Interviewer: The target is a colicin D immunity protein domain-containing protein from Gammaproteobacteria.

Target sequence: MSMVIIDLAKQLTDSSISGKDFTARFFKLWRSERDSGILGRDDKSLGRCLSLMFGLVDSFTDGPKDHPAELTENELKQEISKLLSSYGYI

Starting binder: SPAEAIRATAKRRYSDTIDQLEIMLPALKKDLAESKASGKLKREVRSLISESERVIKAGRKADNVPSFREYHALIKGLLKRVIFYYDKLDAAN

Co-folded model of the target and the binder:
């Protein structure tokens, strides 16, 4: 189940989907895993990666930044790429 | 309406963030109980867990956009600290 989210994140990093599309699908998958009781039962390394990813995606803005900590689409791609690489998924 | 959309978005982001913190706490408690970390580090983690539980309880009562945004920001900070202490507990073992 959680590898579905990793595969989705790879599509963002290779520009197959936009930041807006990725964000919407990420939260839908996240809520589905939460509701089915699967979230938080992943391998510890995968669970940590997804928790960090949640924070990055939650910081994404499609419009002008309201806060310095918000991420543009290109910044989100960069951060997701770094995260996936650091966990060995890319 | 635009106002309803703003409220729904703020509520969704806040709710998802609280739920994420609540999901992580049992795992942090388990790691703490099994850790060989120093007494100081363990006290810091227990304090973070206690603070997180208080904030979740108070945050679940939010019912307006300013409160949704306030707790969303507060919980994001707690999530970063939870992840930080996860790493510190791992390093201590």

All structures and binding effects here are predicted, not measured.

The first candidate is D16K. What does that mutation do?

Designer: The binder's Asp16, on helix 1, forms salt bridges with the target's Arg31 and Arg34 and lies against Trp30 and Phe54. With lysine, the modelled interaction gets much weaker, and no reliable pose emerges. A positive charge probably turns attraction to those arginines into repulsion. The starting binder remains the template, the best design so far, on which each candidate is built.

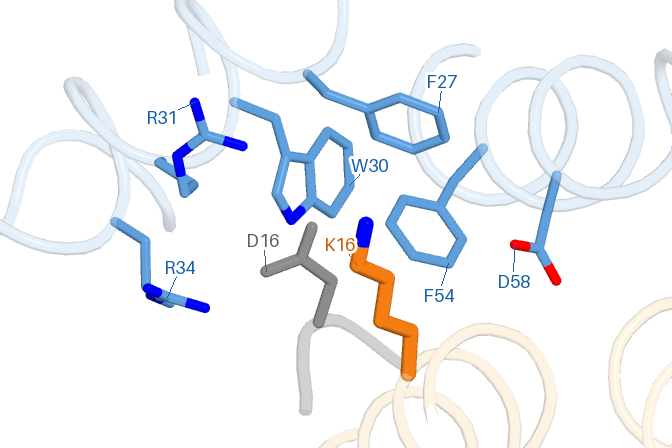
D16K is shown with the old side chain in gray, the new one in orange, and target residues including Trp30, Arg31 and Arg34 in blue. Dashes in these pictures mark polar contacts in a single prediction; a bond that most other predictions lack is treated as absent in the text.

Interviewer: What about D31N?

Designer: The binder's Asp31, further along helix 1, pairs with the target's Lys44. The modelled interaction weakens, and the binder's placement becomes uncertain. Asparagine is similar in size but neutral, which suggests that the charge matters here.

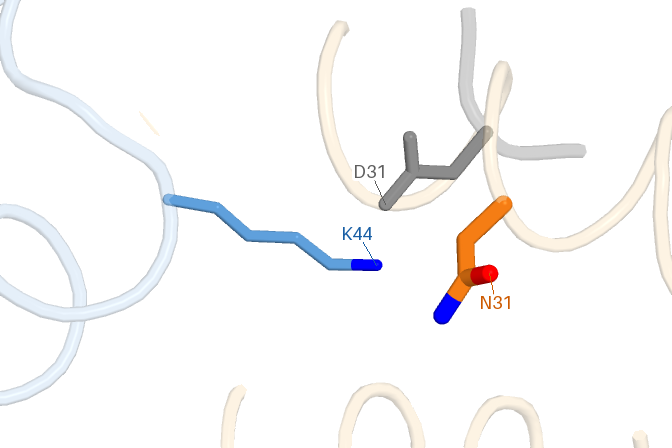
D31N is shown beside the target's Lys44.

Interviewer: And D19Q?

Designer: Asp19, on the binder's helix 1, makes a salt bridge with the target's Arg34. Glutamine weakens the modelled interaction. There is no dependable pose to inspect, but a neutral amide probably cannot replace that charge pairing.

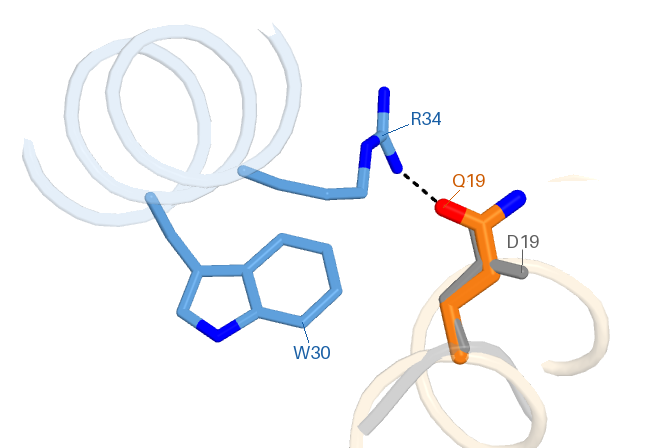
D19Q appears with the target's Trp30 and Arg34.

Interviewer: How do D16I, I83F and D87Y fare together?

Designer: Asp16 pairs with the target's Arg31 and Arg34. On helix 3, Ile83 touches the target's Leu52, and Asp87 bridges to its Arg48. The modelled interaction becomes far weaker, with no convincing pose. Losing acids that face arginines is a plausible cause, though no single mutation can be blamed.

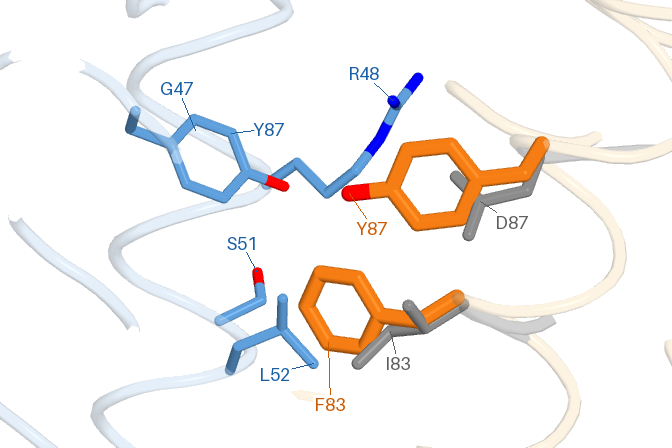
D87Y and I83F are laid onto the earlier design's pose, near the target's Arg48, Ser51 and Leu52.

Interviewer: What happens with D19K?

Designer: This again replaces an acid paired with the target's Arg34. The modelled interaction is weaker and the pose unresolved. Since both glutamine and lysine fall short, the position seems to favor a negative charge.

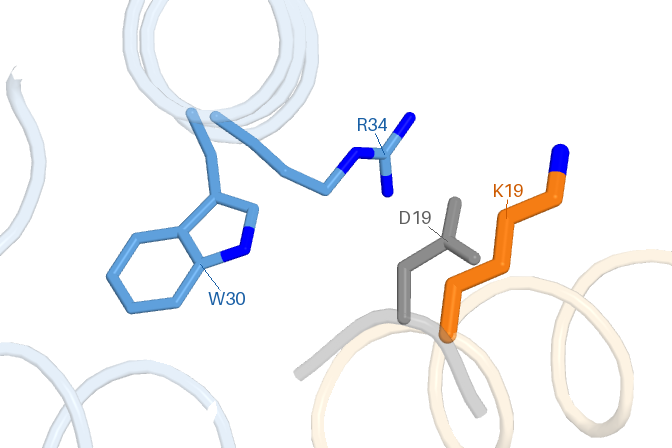
D19K is drawn with the target's Trp30 and Arg34.

Interviewer: What does T9R do?

Designer: The binder's Thr9, on helix 1, has no lasting contact with the target. Arginine makes the modelled interaction weaker and leaves no trustworthy pose. The contacts don't explain why.

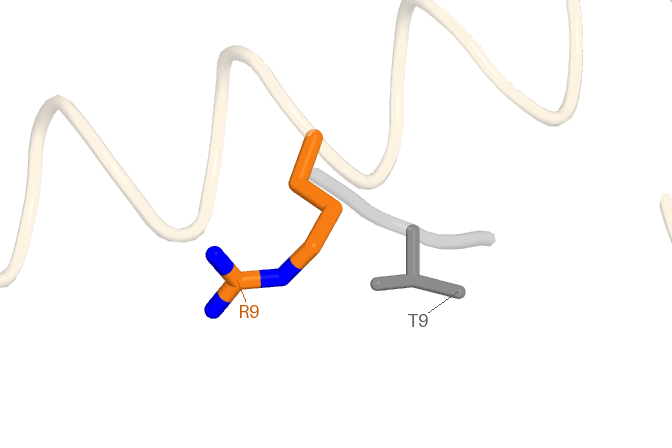
T9R is shown with no target residue close enough to draw.

Interviewer: Suppose D19W, Q20M and K76Y are combined?

Designer: Asp19 pairs with the target's Arg34. Its neighbor Gln20 hydrogen-bonds to the target's Trp30 and Ser51 and touches Phe54, while Lys76, on helix 3, bonds to the target's Asp58 and Ser59. The modelled interaction weakens greatly, and the binder cannot be placed reliably. The combined loss of polar contacts may be responsible, but the effects can't be separated.

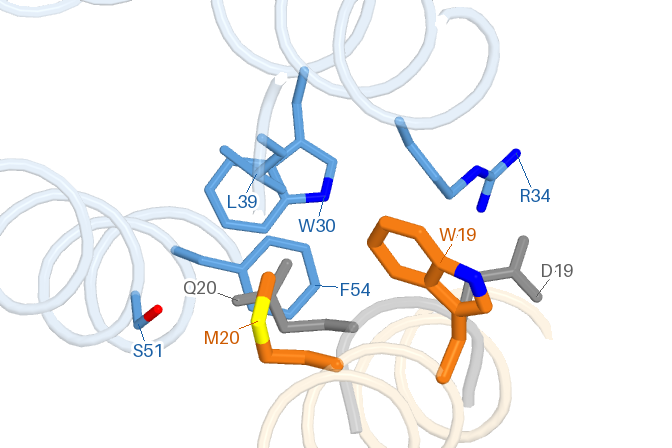
Q20M and D19W appear among the target's Trp30, Arg34, Leu39, Ser51 and Phe54.

Interviewer: How about Y86E?

Designer: The binder's Tyr86, on helix 3, rests against the target's Lys44. The modelled interaction is about as strong as before, so the template stays. Glutamate forms a salt bridge with the target's Arg48, perhaps just making up for the lost ring packing.

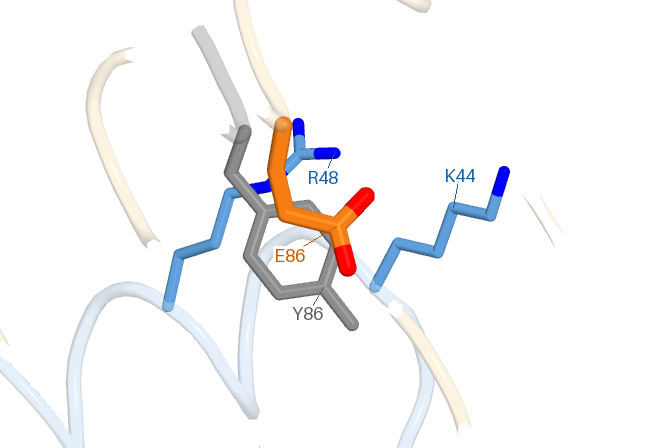
Y86E is shown with the target's Lys44 and Arg48.

Interviewer: And I83H?

Designer: Ile83, on the same binder helix, touches the target's Leu52. With histidine, the modelled interaction gets much stronger, and this candidate becomes the template. His83 keeps that contact, adds packing against the target's Arg48 and Ser51, and hydrogen-bonds to Ser51. A ring that both packs and bonds probably suits this partly polar patch. Elsewhere, the binder's Asp31 takes over from Asp87 in pairing with Arg48, and Lys76 gains a hydrogen bond to the backbone of the target's Gly55.

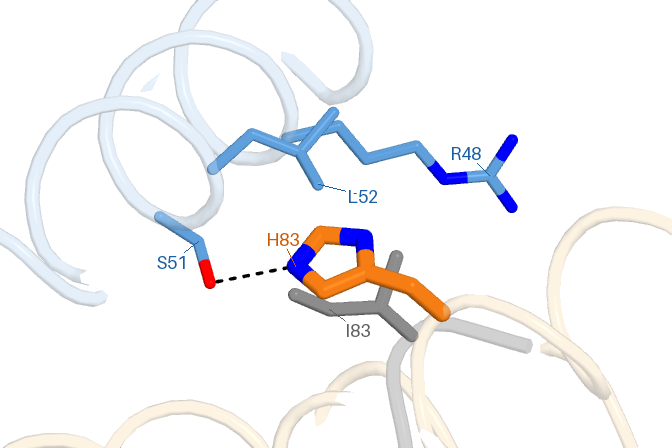
I83H is shown with the target's Arg48, Ser51 and Leu52.

Interviewer: What does Y86F do?

Designer: In this template, Tyr86 lies against the target's Arg48. The mutation strengthens the modelled interaction and is carried forward. Phe86 touches the same arginine, while packing against the target's Ser51 shifts from the binder's His83 to Gln20. The tyrosine hydroxyl may be awkward to accommodate, though the contacts give no clear reason.

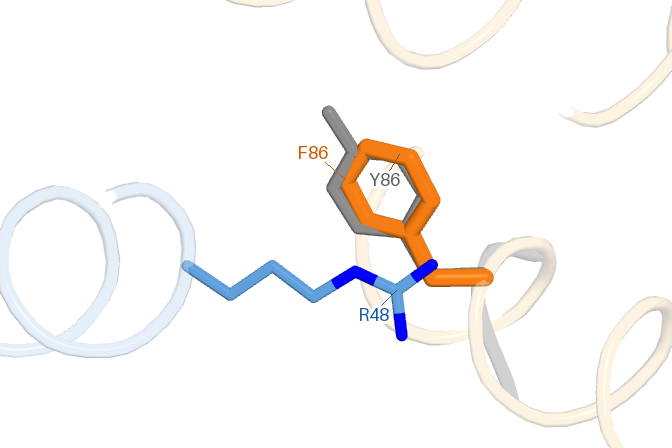
Y86F appears beside the target's Arg48.

Interviewer: What about Q20Y?

Designer: The binder's Gln20 sits among the target's Trp30, Ser51 and Phe54, hydrogen-bonding to Trp30. The modelled interaction gets far weaker, so glutamine stays. Tyrosine keeps those neighbors, reaches the target's Leu39 and bonds to the Ser51 backbone, but loses the bond to Trp30. Despite the added contacts, its ring may be too bulky for this site.

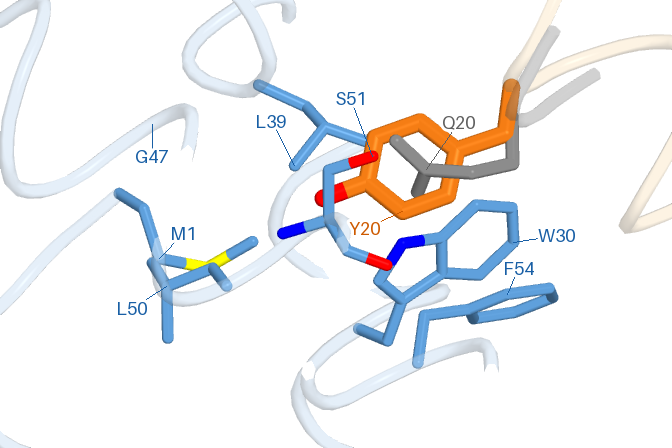
Q20Y is drawn among target residues including Trp30, Leu39, Ser51 and Phe54.

Interviewer: How does the combination of R12Q, Y14A and F84V fare?

Designer: Arg12, on the binder's helix 1, lies against the target's Arg31, putting like charges together. Tyr14 on helix 1 and Phe84 on helix 3 make no consistent target contact. The modelled interaction grows stronger, and all three mutations enter the template. Gln12 still touches Arg31, Ala14 and Val84 stay out of steady contact, and Lys76 now packs against the target's Gly55. Relief of repulsion is a likely reason, but no candidate isolates it.

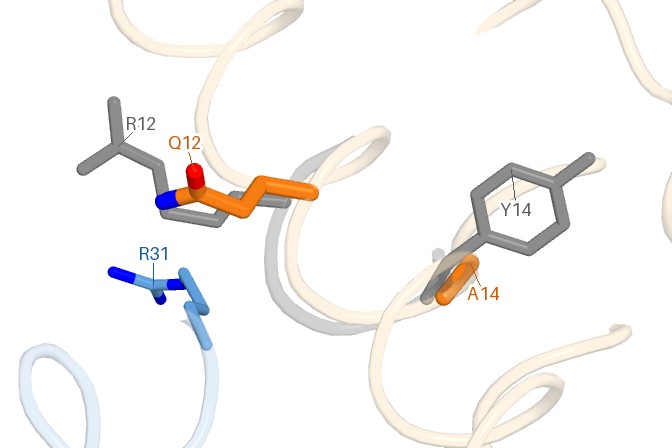
R12Q and Y14A are shown with the target's Arg31.

Interviewer: And F86Y, in this setting?

Designer: Phe86 leans on the target's Arg48. Restoring tyrosine weakens the modelled interaction, so phenylalanine is retained. The ring still meets Arg48, but the binder's Met24 loses its contact there and Lys76 no longer packs against Gly55, although Leu79 gains contact with the target's Phe54. Again the hydroxyl seems unhelpful on this ring, possibly by shifting nearby packing.

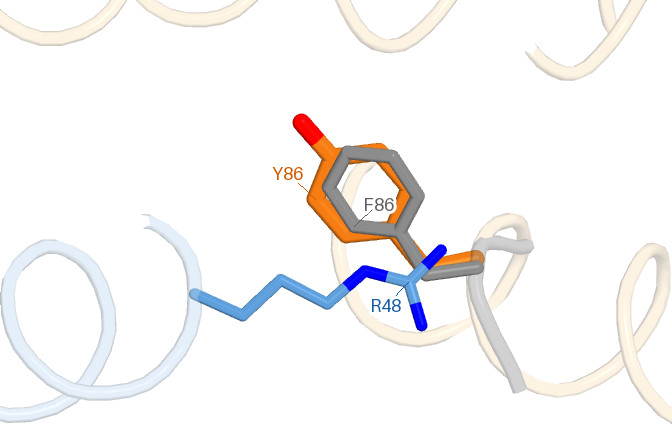
F86Y is drawn next to the target's Arg48.

Interviewer: What comes of D16E, L79M and F86T?

Designer: Asp16 bridges the target's Arg31 and Arg34 and touches Trp30 and Phe54. Leu79, on helix 3, only grazes the target's Ser51 and Phe54, and Phe86 meets its Arg48. The modelled interaction is essentially unchanged, and the template stands.

Glu16 keeps both salt bridges but leaves Phe54, which Met79 now contacts, and Thr86 still touches Arg48. Elsewhere the binder gains hydrogen bonds and loses some packing. Gains and losses may cancel, and either acid appears workable at position 16 in this combination.

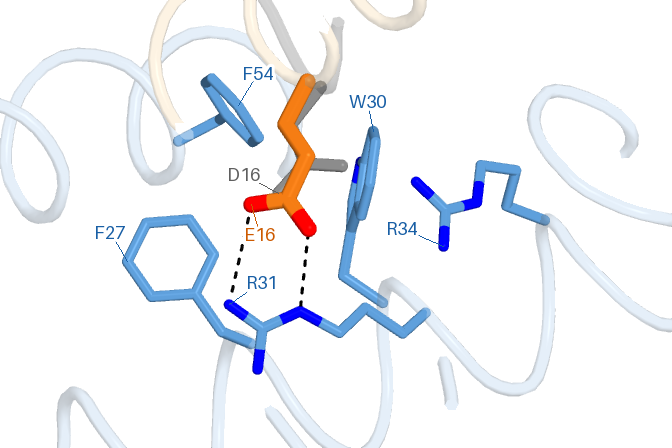
D16E appears with target residues including Trp30, Arg31, Arg34 and Phe54.

Interviewer: What about T17M, I23M and H83L?

Designer: On helix 1, Thr17 touches the target's Phe54 and Ile23 its Leu39. His83 lies against the target's Arg48 and Leu52 and bonds to Ser51. The modelled interaction comes out weaker, so none is kept. Both methionines reach additional target residues, while Leu83 touches Ser51 and Leu52 without a hydrogen bond. Losing histidine's bond could matter, even though Gln20 picks one up to Ser51, but the methionines may also contribute.

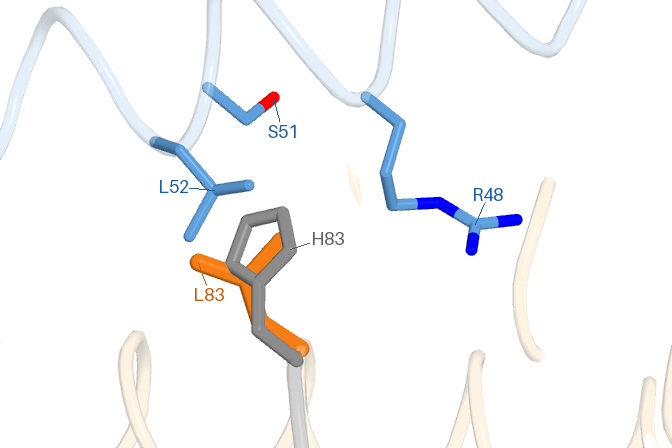
H83L is shown with the target's Arg48, Ser51 and Leu52.

Interviewer: And E4A, Q20M and E70K together?

Designer: The binder's Glu4 on helix 1 and Glu70 on helix 3 have no regular target partners, while Gln20 bonds to the target's Trp30 and touches Ser51 and Phe54. The modelled interaction holds about level, leaving the template as it is. Met20 packs against the same residues without the hydrogen bond, and Ala4 and Lys70 find no steady partners. Unless those two compensate, fit seems to matter more than that bond at position 20.

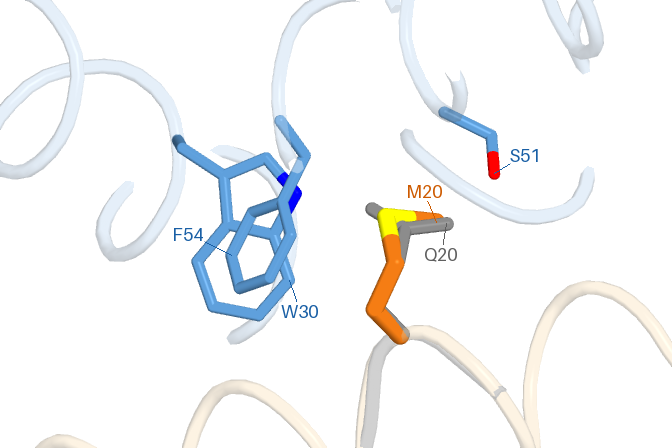
Q20M is drawn with the target's Trp30, Ser51 and Phe54.

Interviewer: What does A58E do?

Designer: The binder's Ala58, on helix 2, makes no sustained contact with the target. The modelled interaction stays about the same, and the mutation is not carried forward. Glutamate doesn't engage the target either, probably because it lies outside the interface.

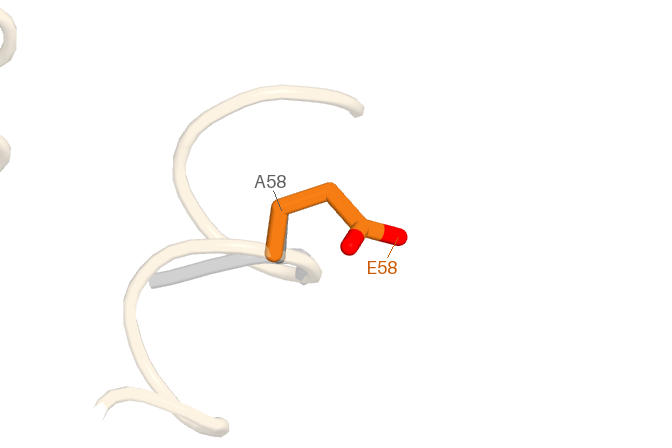
A58E is shown with no target residue near enough to draw.

Interviewer: Which design comes out best overall?

Designer: The template carrying R12Q, Y14A, I83H, F84V and Y86F. Its modelled interaction is much stronger than the starting binder's, and its interface is predicted with confidence.

Final sequence: SPAEAIRATAKQRASDTIDQLEIMLPALKKDLAESKASGKLKREVRSLISESERVIKAGRKADNVPSFREYHALIKGLLKRVHVYFDKLDAAN

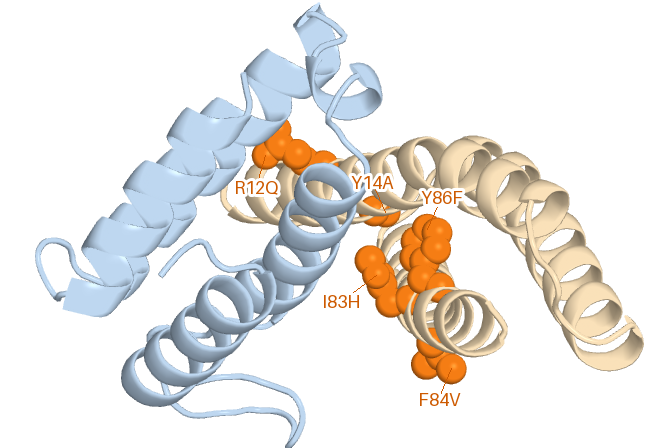
The whole final complex shows the target in pale blue and the binder in pale orange, with side chains that differ from the start as orange spheres.

Interviewer: So what does this target want from a binder?

Designer: The predictions favor acids facing its basic residues: binder positions 16 and 19 opposite Arg31 and Arg34, and position 31 opposite Lys44 and Arg48. They favor histidine at 83, packing and bonding to the target's Ser51, and phenylalanine over tyrosine at 86. Position 20 appears to suit a slender, flexible side chain, glutamine or perhaps methionine, against the target's Trp30 and Phe54. A neutral residue at 12 may help. The binder's Arg13, His72 and Lys76 hold the target's Asp58 in the model, though none is varied alone.

The predictions argue against lysine at 16 or 19, neutral amides at 19 or 31, arginine at 9, and a bulky ring such as tyrosine at 20, even when it touches more of the target.